A minibinder for a Glutamicibacter DUF3168 domain-containing protein

The starting design is a 76-residue minibinder that rests its first and third helices against a helix and neighbouring loops of the target, a DUF3168 domain-containing protein from Glutamicibacter. All structures and binding effects described here are computed, not measured.

Target: MSNHTDFLALLAALPSRAPIHKGTVPANPTFPYVLVSQVVPYASERSLNRTVHARTSRWLLTIAGLNDTSVAIIAQQCQQVLEGARINGQRLEEIPNRLGIEPDLDVTLTNGAHPMFTKQEWHVAN

Starting design: HLSPEFIALFQDYTQTMGQYIRAQNDDDGDDDDIAALEERLQELGERLMPYFEEAERQGISSAELIKEARAAAYAN

Predicted structure:
Amino acid sequence: MSNHTDFLALLAALPSRAPIHKGTVPANPTFPYVLVSQVVPYASERSLNRTVHARTSRWLLTIAGLNDTSVAIIAQQCQQVLEGARINGQRLEEIPNRLGIEPDLDVTLTNGAHPMFTKQEWHVAN
Amino acid sequence: HLSPEFIALFQDYTQTMGQYIRAQNDDDGDDDDIAALEERLQELGERLMPYFEEAERQGISSAELIKEARAAAYAN
Repeated sequence: MSNHTDFLALLAALPSRAPIHKGTVPANPTFPYVLVSQVVPYASERSLNRTVHARTSRWLLTIAGLNDTSVAIIAQQCQQVLEGARINGQRLEEIPNRLGIEPDLDVTLTNGAHPMFTKQEWHVAN
Repeated sequence: HLSPEFIALFQDYTQTMGQYIRAQNDDDGDDDDIAALEERLQELGERLMPYFEEAERQGISSAELIKEARAAAYAN
């Protein structure tokens, strides 16, 4: 019973069908895409909850595209398919962040420019 | 801001982006078609930019503007 598998199934429903990458991005990805990373919980916060943390409960999305507009639209699509969805009867909620859309300086396209990206975090309440 | 022109541009961009993604993933994709779609996305993006910039001046983030445009498009 994997929350991660259920989460990925929700992302497969993105209207644009942008490729979903899991954990790592291929060397020469097509744009746009969504990268999904699992967030490893720290034990100190989990011990106060007394919950056995056998299930993934938090995800980081990296949404990348060739320009600001594609990133913004794919990010909105992620919100469309994920907001209010349920995994194992638990409701997904976005964790707000303040990251805007920024250039990915680690990647240089053939024309010398950088792709743009943003991040979203999602969780299910325990 | 949700003018009719902005909503039409937003819908055009979203549809064109879907075509672009599909063309890039299709073995039958034509490089000339992919390049034309990319050019169209650049043009539509440039036309959308003033709307995003005006919203920012008014304190409306791009994410909020897109959420509102999605809601308006869904209502149609």

On binder helix 1, Phe10, Tyr13 and Met17 gather around target Ile73, and Tyr13 also hydrogen bonds to target Asn67 and the Ser70 backbone. Binder Ile21 lies against target loop residues Ser16, Ala18 and Pro32, while binder Gln24 hydrogen bonds to the target's Phe31 backbone. From helix 3, Ile66 meets target Ala72 and Gln76, and Arg70 meets target Gln80. Each step mutates the binder and is compared with the current lead, initially this design.

Step 1. What follows from leucine in place of Gly18 and glutamate in place of Arg22, both on helix 1?

Prediction: Computed binding goes up, and the variant becomes the current lead. Neither original residue holds a steady contact. Leu18 now lies against target Ser16 and Arg17, Glu22 forms a salt bridge with that arginine, and binder Thr14 gains contact with target Ile73. Added packing and complementary charge could each contribute.

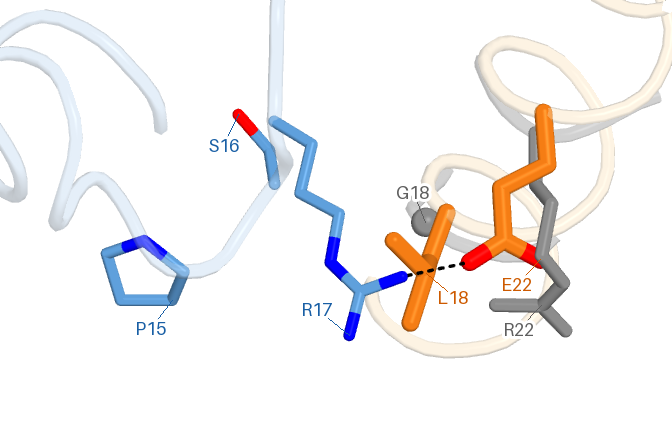
Leucine in place of Gly18 and glutamate in place of Arg22 near target Pro15, Ser16 and Arg17, with old side chains gray, new ones orange and target residues blue. Only one of the repeated predictions is pictured each time, with dashes for its possible hydrogen bonds; the description keeps to bonds found in a majority of the models.

Step 2. How does the design fare with glutamate in place of Asn25 on helix 1 and asparagine in place of Ala63 on helix 3?

Prediction: The pair is predicted to be beneficial, and both are kept. Ala63 only grazes target Gln76 and Gln79, whereas the asparagine amide hydrogen bonds to Gln79. Glu25, like Asn25, just brushes target Arg17 and Pro19, though its charge may suit the arginine.

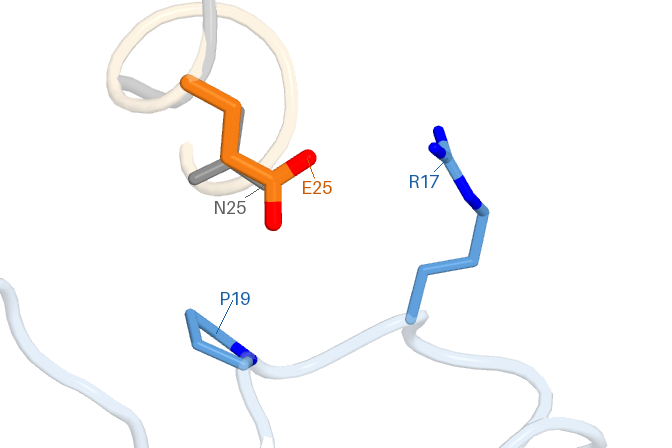
Glutamate in place of Asn25, with target Arg17 and Pro19.

Step 3. What about lysine in place of Glu22 and aspartate in place of Gln24 on helix 1, with histidine in place of Ile66 on helix 3?

Prediction: Computed binding goes down sharply, and the lead stands. The variant cannot be placed reliably on the target. Lysine would put like charge beside target Arg17, the shorter aspartate may miss target Thr30 and the Phe31 backbone, and polar histidine may poorly replace isoleucine against target Ala72, Ile73 and Gln76. Any could be responsible.

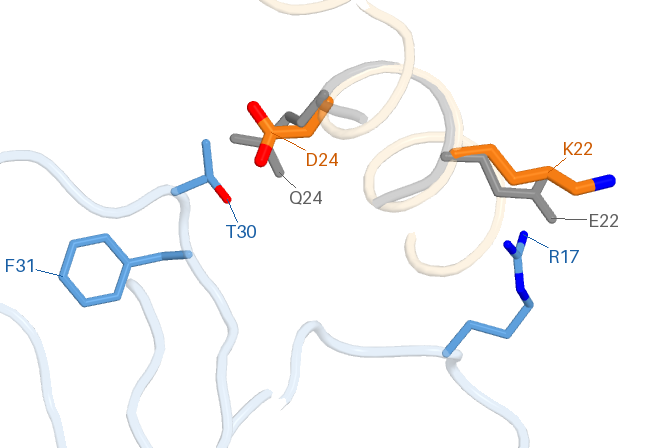
Aspartate in place of Gln24 and lysine in place of Glu22, overlaid on the earlier design's pose, with target Arg17, Thr30 and Phe31.

Step 4. Does glutamate in place of Gln19, on helix 1, make a difference?

Prediction: The mutation is predicted to be neutral and is not adopted. Neither side chain keeps contact with the target, so the added charge apparently has little to act on.

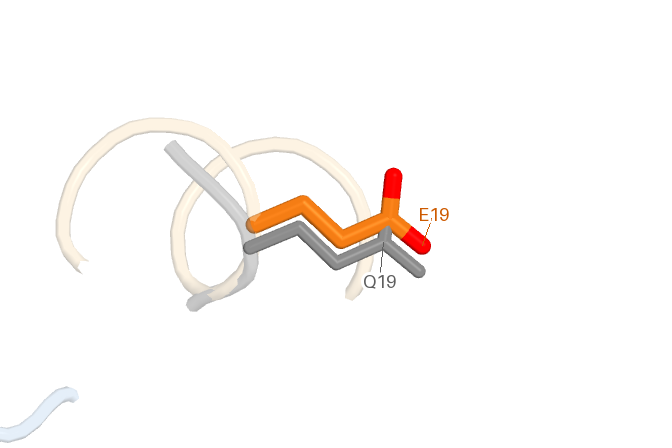
Glutamate in place of Gln19, with no target residue close enough to draw.

Step 5. What is the effect of lysine in place of Met49, on helix 2?

Prediction: The predicted effect is positive, giving a new lead. Methionine has no lasting target contact, while lysine comes just within reach of target Asp68. Attraction between opposite charges plausibly helps, even though binder Lys67 and Arg70 lose their packing against target Gln76 and Gln80, respectively.

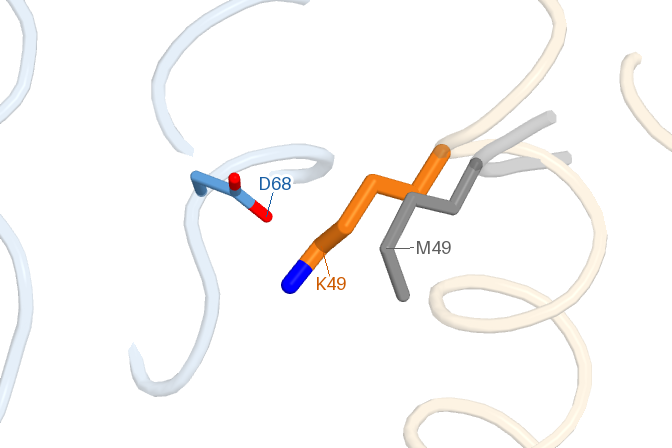
Lysine in place of Met49, with target Asp68.

Step 6. What happens with aspartate in place of Gln15 on helix 1 and arginine in place of Glu43 on helix 2?

Prediction: Together they are predicted to be helpful, and both carry forward. Neither position steadily touches the target before or after, and binder Arg70 loses a hydrogen bond to target Gln76. The contacts leave this gain unexplained.

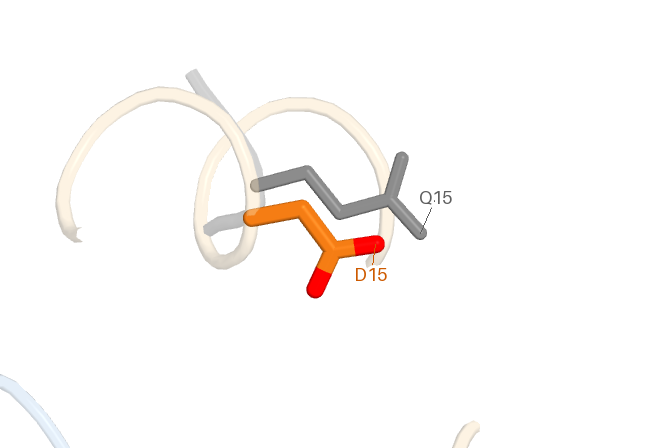
Aspartate in place of Gln15, with no target residue near enough to show.

Step 7. How do phenylalanine in place of Leu18 on helix 1 and tyrosine in place of Ile66 on helix 3 perform?

Prediction: They are predicted to be strongly deleterious and are discarded. No dependable binding arrangement emerges. In the lead, Leu18 rests on target Ser16, and Ile66 fits against target Ala72, Ile73 and Gln76. A bulky ring may crowd either site.

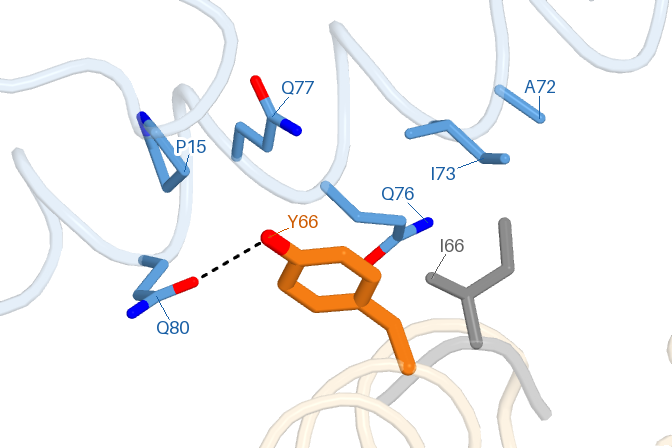
Tyrosine in place of Ile66, with target Pro15, Ala72, Ile73, Gln76, Gln77 and Gln80.

Step 8. What comes of alanine in place of Tyr20, on helix 1?

Prediction: Computed binding goes down, so tyrosine stays. Its ring covers target Pro32 and Leu66, which alanine's methyl group cannot reach. Losing that nonpolar contact is the likely cost, and binder Arg70 also drops a hydrogen bond to target Gln80.

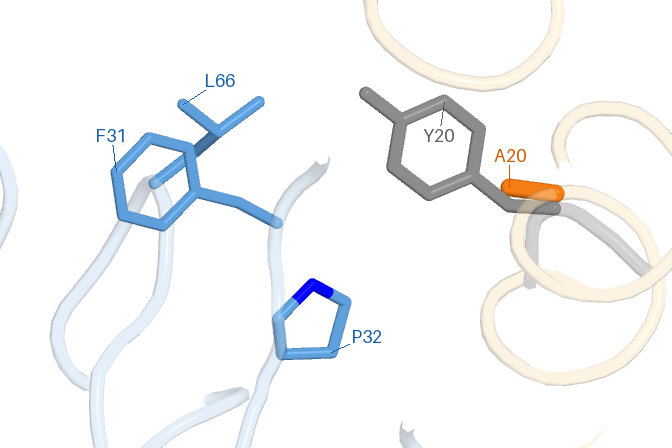
Alanine in place of Tyr20, with target Phe31, Pro32 and Leu66.

Step 9. And phenylalanine in place of Met17, on the same helix?

Prediction: This single mutation is predicted to be very harmful and is rejected. Methionine nestles against target Ser70, Ile73 and Ile74, but with phenylalanine the binder's position becomes uncertain. Both are hydrophobic, so shape probably matters: a flexible chain can settle where a rigid ring cannot.

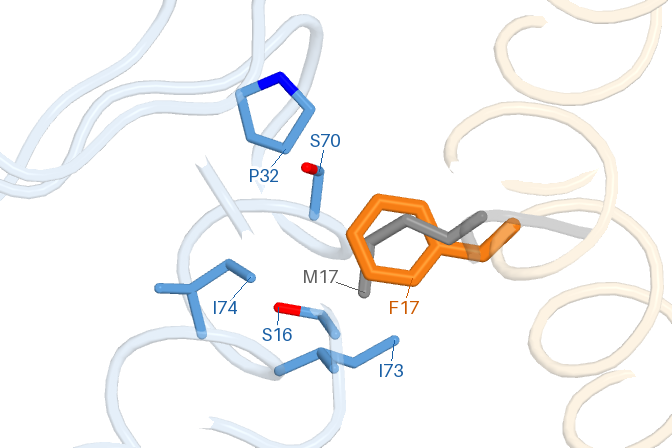
Phenylalanine in place of Met17, with target Ser16, Pro32, Ser70, Ile73 and Ile74.

Step 10. What results from alanine in place of Met17, arginine in place of Gly45 and lysine in place of Arg70, one on each helix?

Prediction: The predicted effect is strongly negative, and the lead is unchanged. The model finds no convincing complex. Alanine would leave methionine's space largely empty, and arginine adds bulk where glycine skims target Thr69. Lysine may not reproduce Arg70's packing on target Pro15 and hydrogen bond to Gln80. These effects cannot be separated.

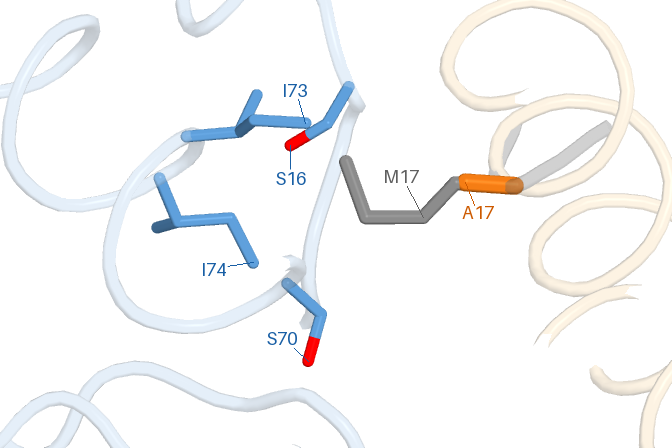
Alanine in place of Met17, overlaid on the earlier design's pose, with target Ser16, Ser70, Ile73 and Ile74.

Step 11. What do arginine in place of Gln24 on helix 1 and methionine in place of Leu41 on helix 2 do?

Prediction: The pair is predicted to be deleterious and is dropped. Arg24 still lies against target Thr30, but its hydrogen bond goes to the backbone of Pro29 instead of Phe31. Met41 loses leucine's faint contact with target Asn67. Binder Met17 trades target Ile74 for Pro32, and binder Glu25 gains a hydrogen bond to target Thr30, suggesting that helix 1 shifts to a less favorable fit.

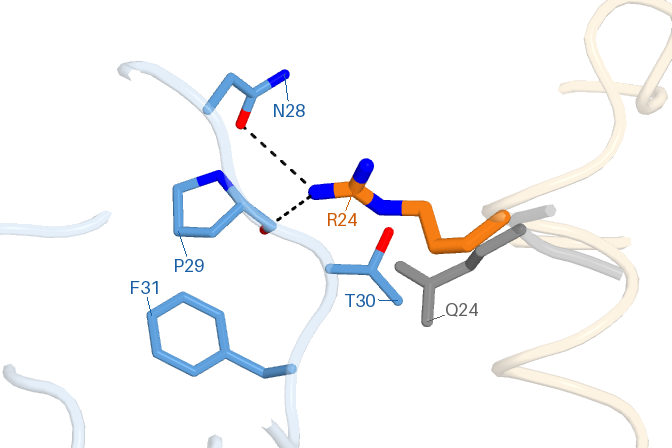
Arginine in place of Gln24, with target Asn28, Pro29, Thr30 and Phe31.

Step 12. How does helix 1 take tyrosine in place of Leu18 and tryptophan in place of Ile21?

Prediction: Computed binding goes down steeply, and neither is kept. The variant has no trustworthy placement. Leu18 leans on target Ser16, and Ile21 sits among target Ser16, Ala18 and Pro32. These loops may lack room for one or both rings.

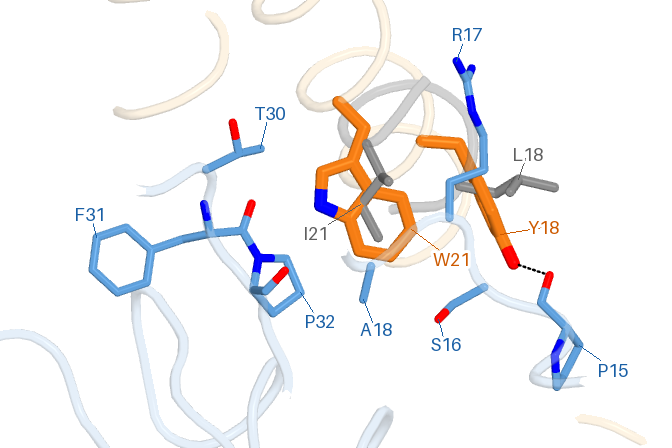
Tryptophan in place of Ile21 and tyrosine in place of Leu18, with target Pro15, Ser16, Arg17, Ala18, Thr30, Phe31 and Pro32.

Step 13. What changes with histidine in place of Phe52, on helix 2?

Prediction: The predicted effect is negligible, and the lead remains. Phenylalanine hardly reaches target Thr69, whereas histidine hydrogen bonds to it and contacts target Asp68. Binder Tyr13 and Leu48 also gain contacts, but binder Ile21 and Ile66 lose some packing and Glu22 loses its salt bridge. Gains and losses seem to cancel.

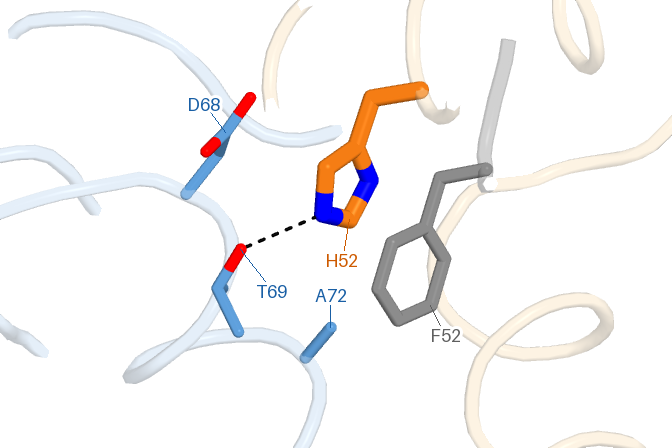
Histidine in place of Phe52, with target Asp68, Thr69 and Ala72.

Step 14. What of asparagine in place of Tyr13, alanine in place of Glu38 and leucine in place of Ile66, on helices 1, 2 and 3?

Prediction: The combination is predicted to be severely harmful and is set aside. Asn13 hydrogen bonds to target Asn67 and Ser70 but lacks tyrosine's contact with Ile73. Binder Leu66 keeps target Ala72 while losing Ile73 and Gln76, and Ala38 retains only a trace of glutamate's packing on target Leu66. Binder Glu22's salt bridge also goes. New contacts from binder Leu41, Gln42 and Leu48 do not compensate, perhaps because target Ile73 is less well covered.

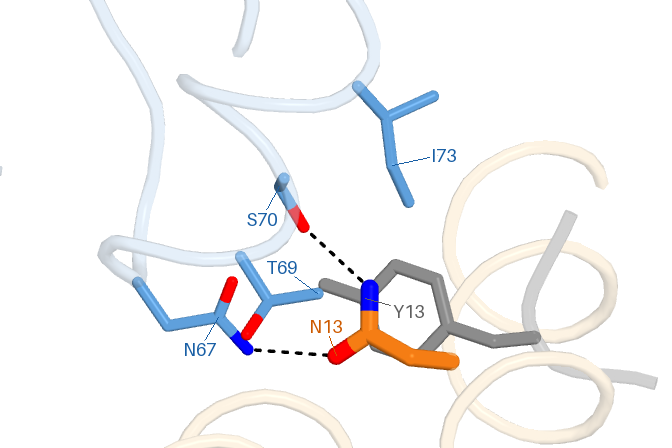
Asparagine in place of Tyr13, with target Asn67, Thr69, Ser70 and Ile73.

Step 15. What does leucine in place of Glu22, on helix 1, bring?

Prediction: It is predicted to be harmless but no improvement, so glutamate stays. The salt bridge to target Arg17 gives way to a glancing contact. That bridge therefore seems dispensable here, hinting that Leu18 may have mattered more in step 1.

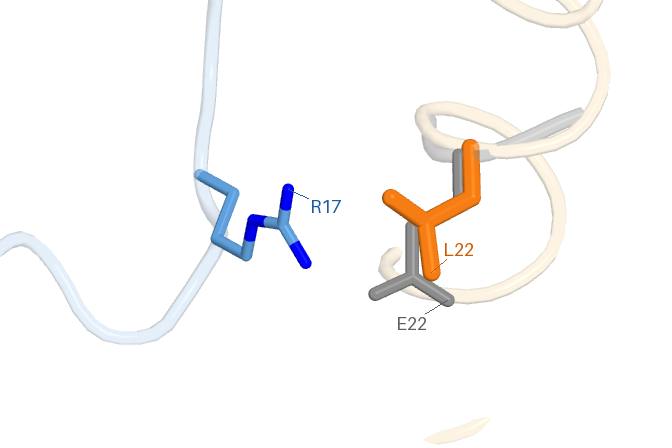
Leucine in place of Glu22, with target Arg17.

Step 16. What follows from arginine in place of Tyr51 on helix 2, with threonine in place of Ser62 and leucine in place of Asn63 on helix 3?

Prediction: Computed binding goes up, and all three join the lead. Position 63 exchanges packing on target Gln76 and a hydrogen bond to Gln79 for contact with target Ala72 and Ala75, a small nonpolar patch suited to leucine. Thr62 newly grazes Ala72, position 51 still has no steady contact, and binder Lys49 forms a salt bridge with target Asp68. The credit cannot be assigned to one mutation.

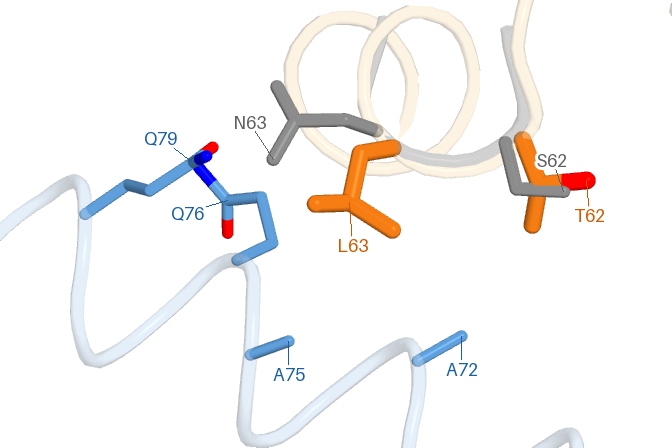
Leucine in place of Asn63 and threonine in place of Ser62, with target Ala72, Ala75, Gln76 and Gln79.

This last lead is the best overall, with a confidently modelled interface and predicted binding far better than at the start.

Final design: HLSPEFIALFQDYTDTMLQYIEAQEDDDGDDDDIAALEERLQRLGERLKPRFEEAERQGISTLELIKEARAAAYAN

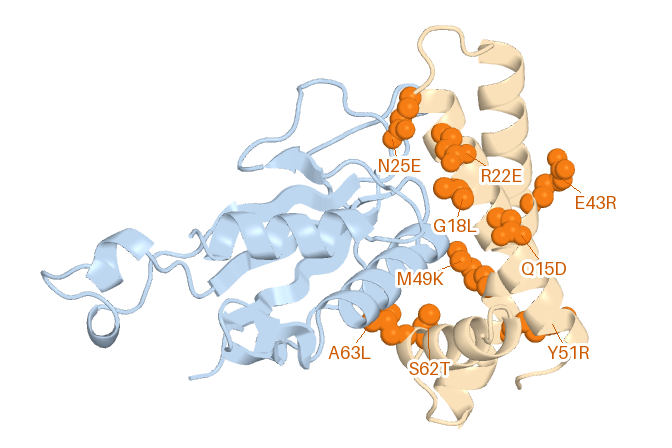
The final complex, with the target pale blue, the binder pale orange and side chains that differ from the start as orange spheres.

The predictions favor close-fitting hydrophobic cover of target Ile73 by binder Phe10, Tyr13, Met17 and Ile66, with a flexible chain at 17. Against the target's loops, they favor aliphatic Leu18 and Ile21, the ring of Tyr20, and Gln24 to bond with the target backbone. Binder Leu63 suits the target's alanine patch, and Arg70 supplies hydrogen bonds to target Gln76 and Gln80.

At the edges, the favored designs match charges: binder Lys49 faces target Asp68, and binder Glu22 and Glu25 pair with target Arg17, although leucine serves about as well at 22. The clearest things to avoid are phenylalanine at 17 and alanine at 20. Aromatics at 18 or 21, and replacements for Tyr13, Gln24 or Ile66, also fare poorly in the predictions, but each was tried only alongside other mutations.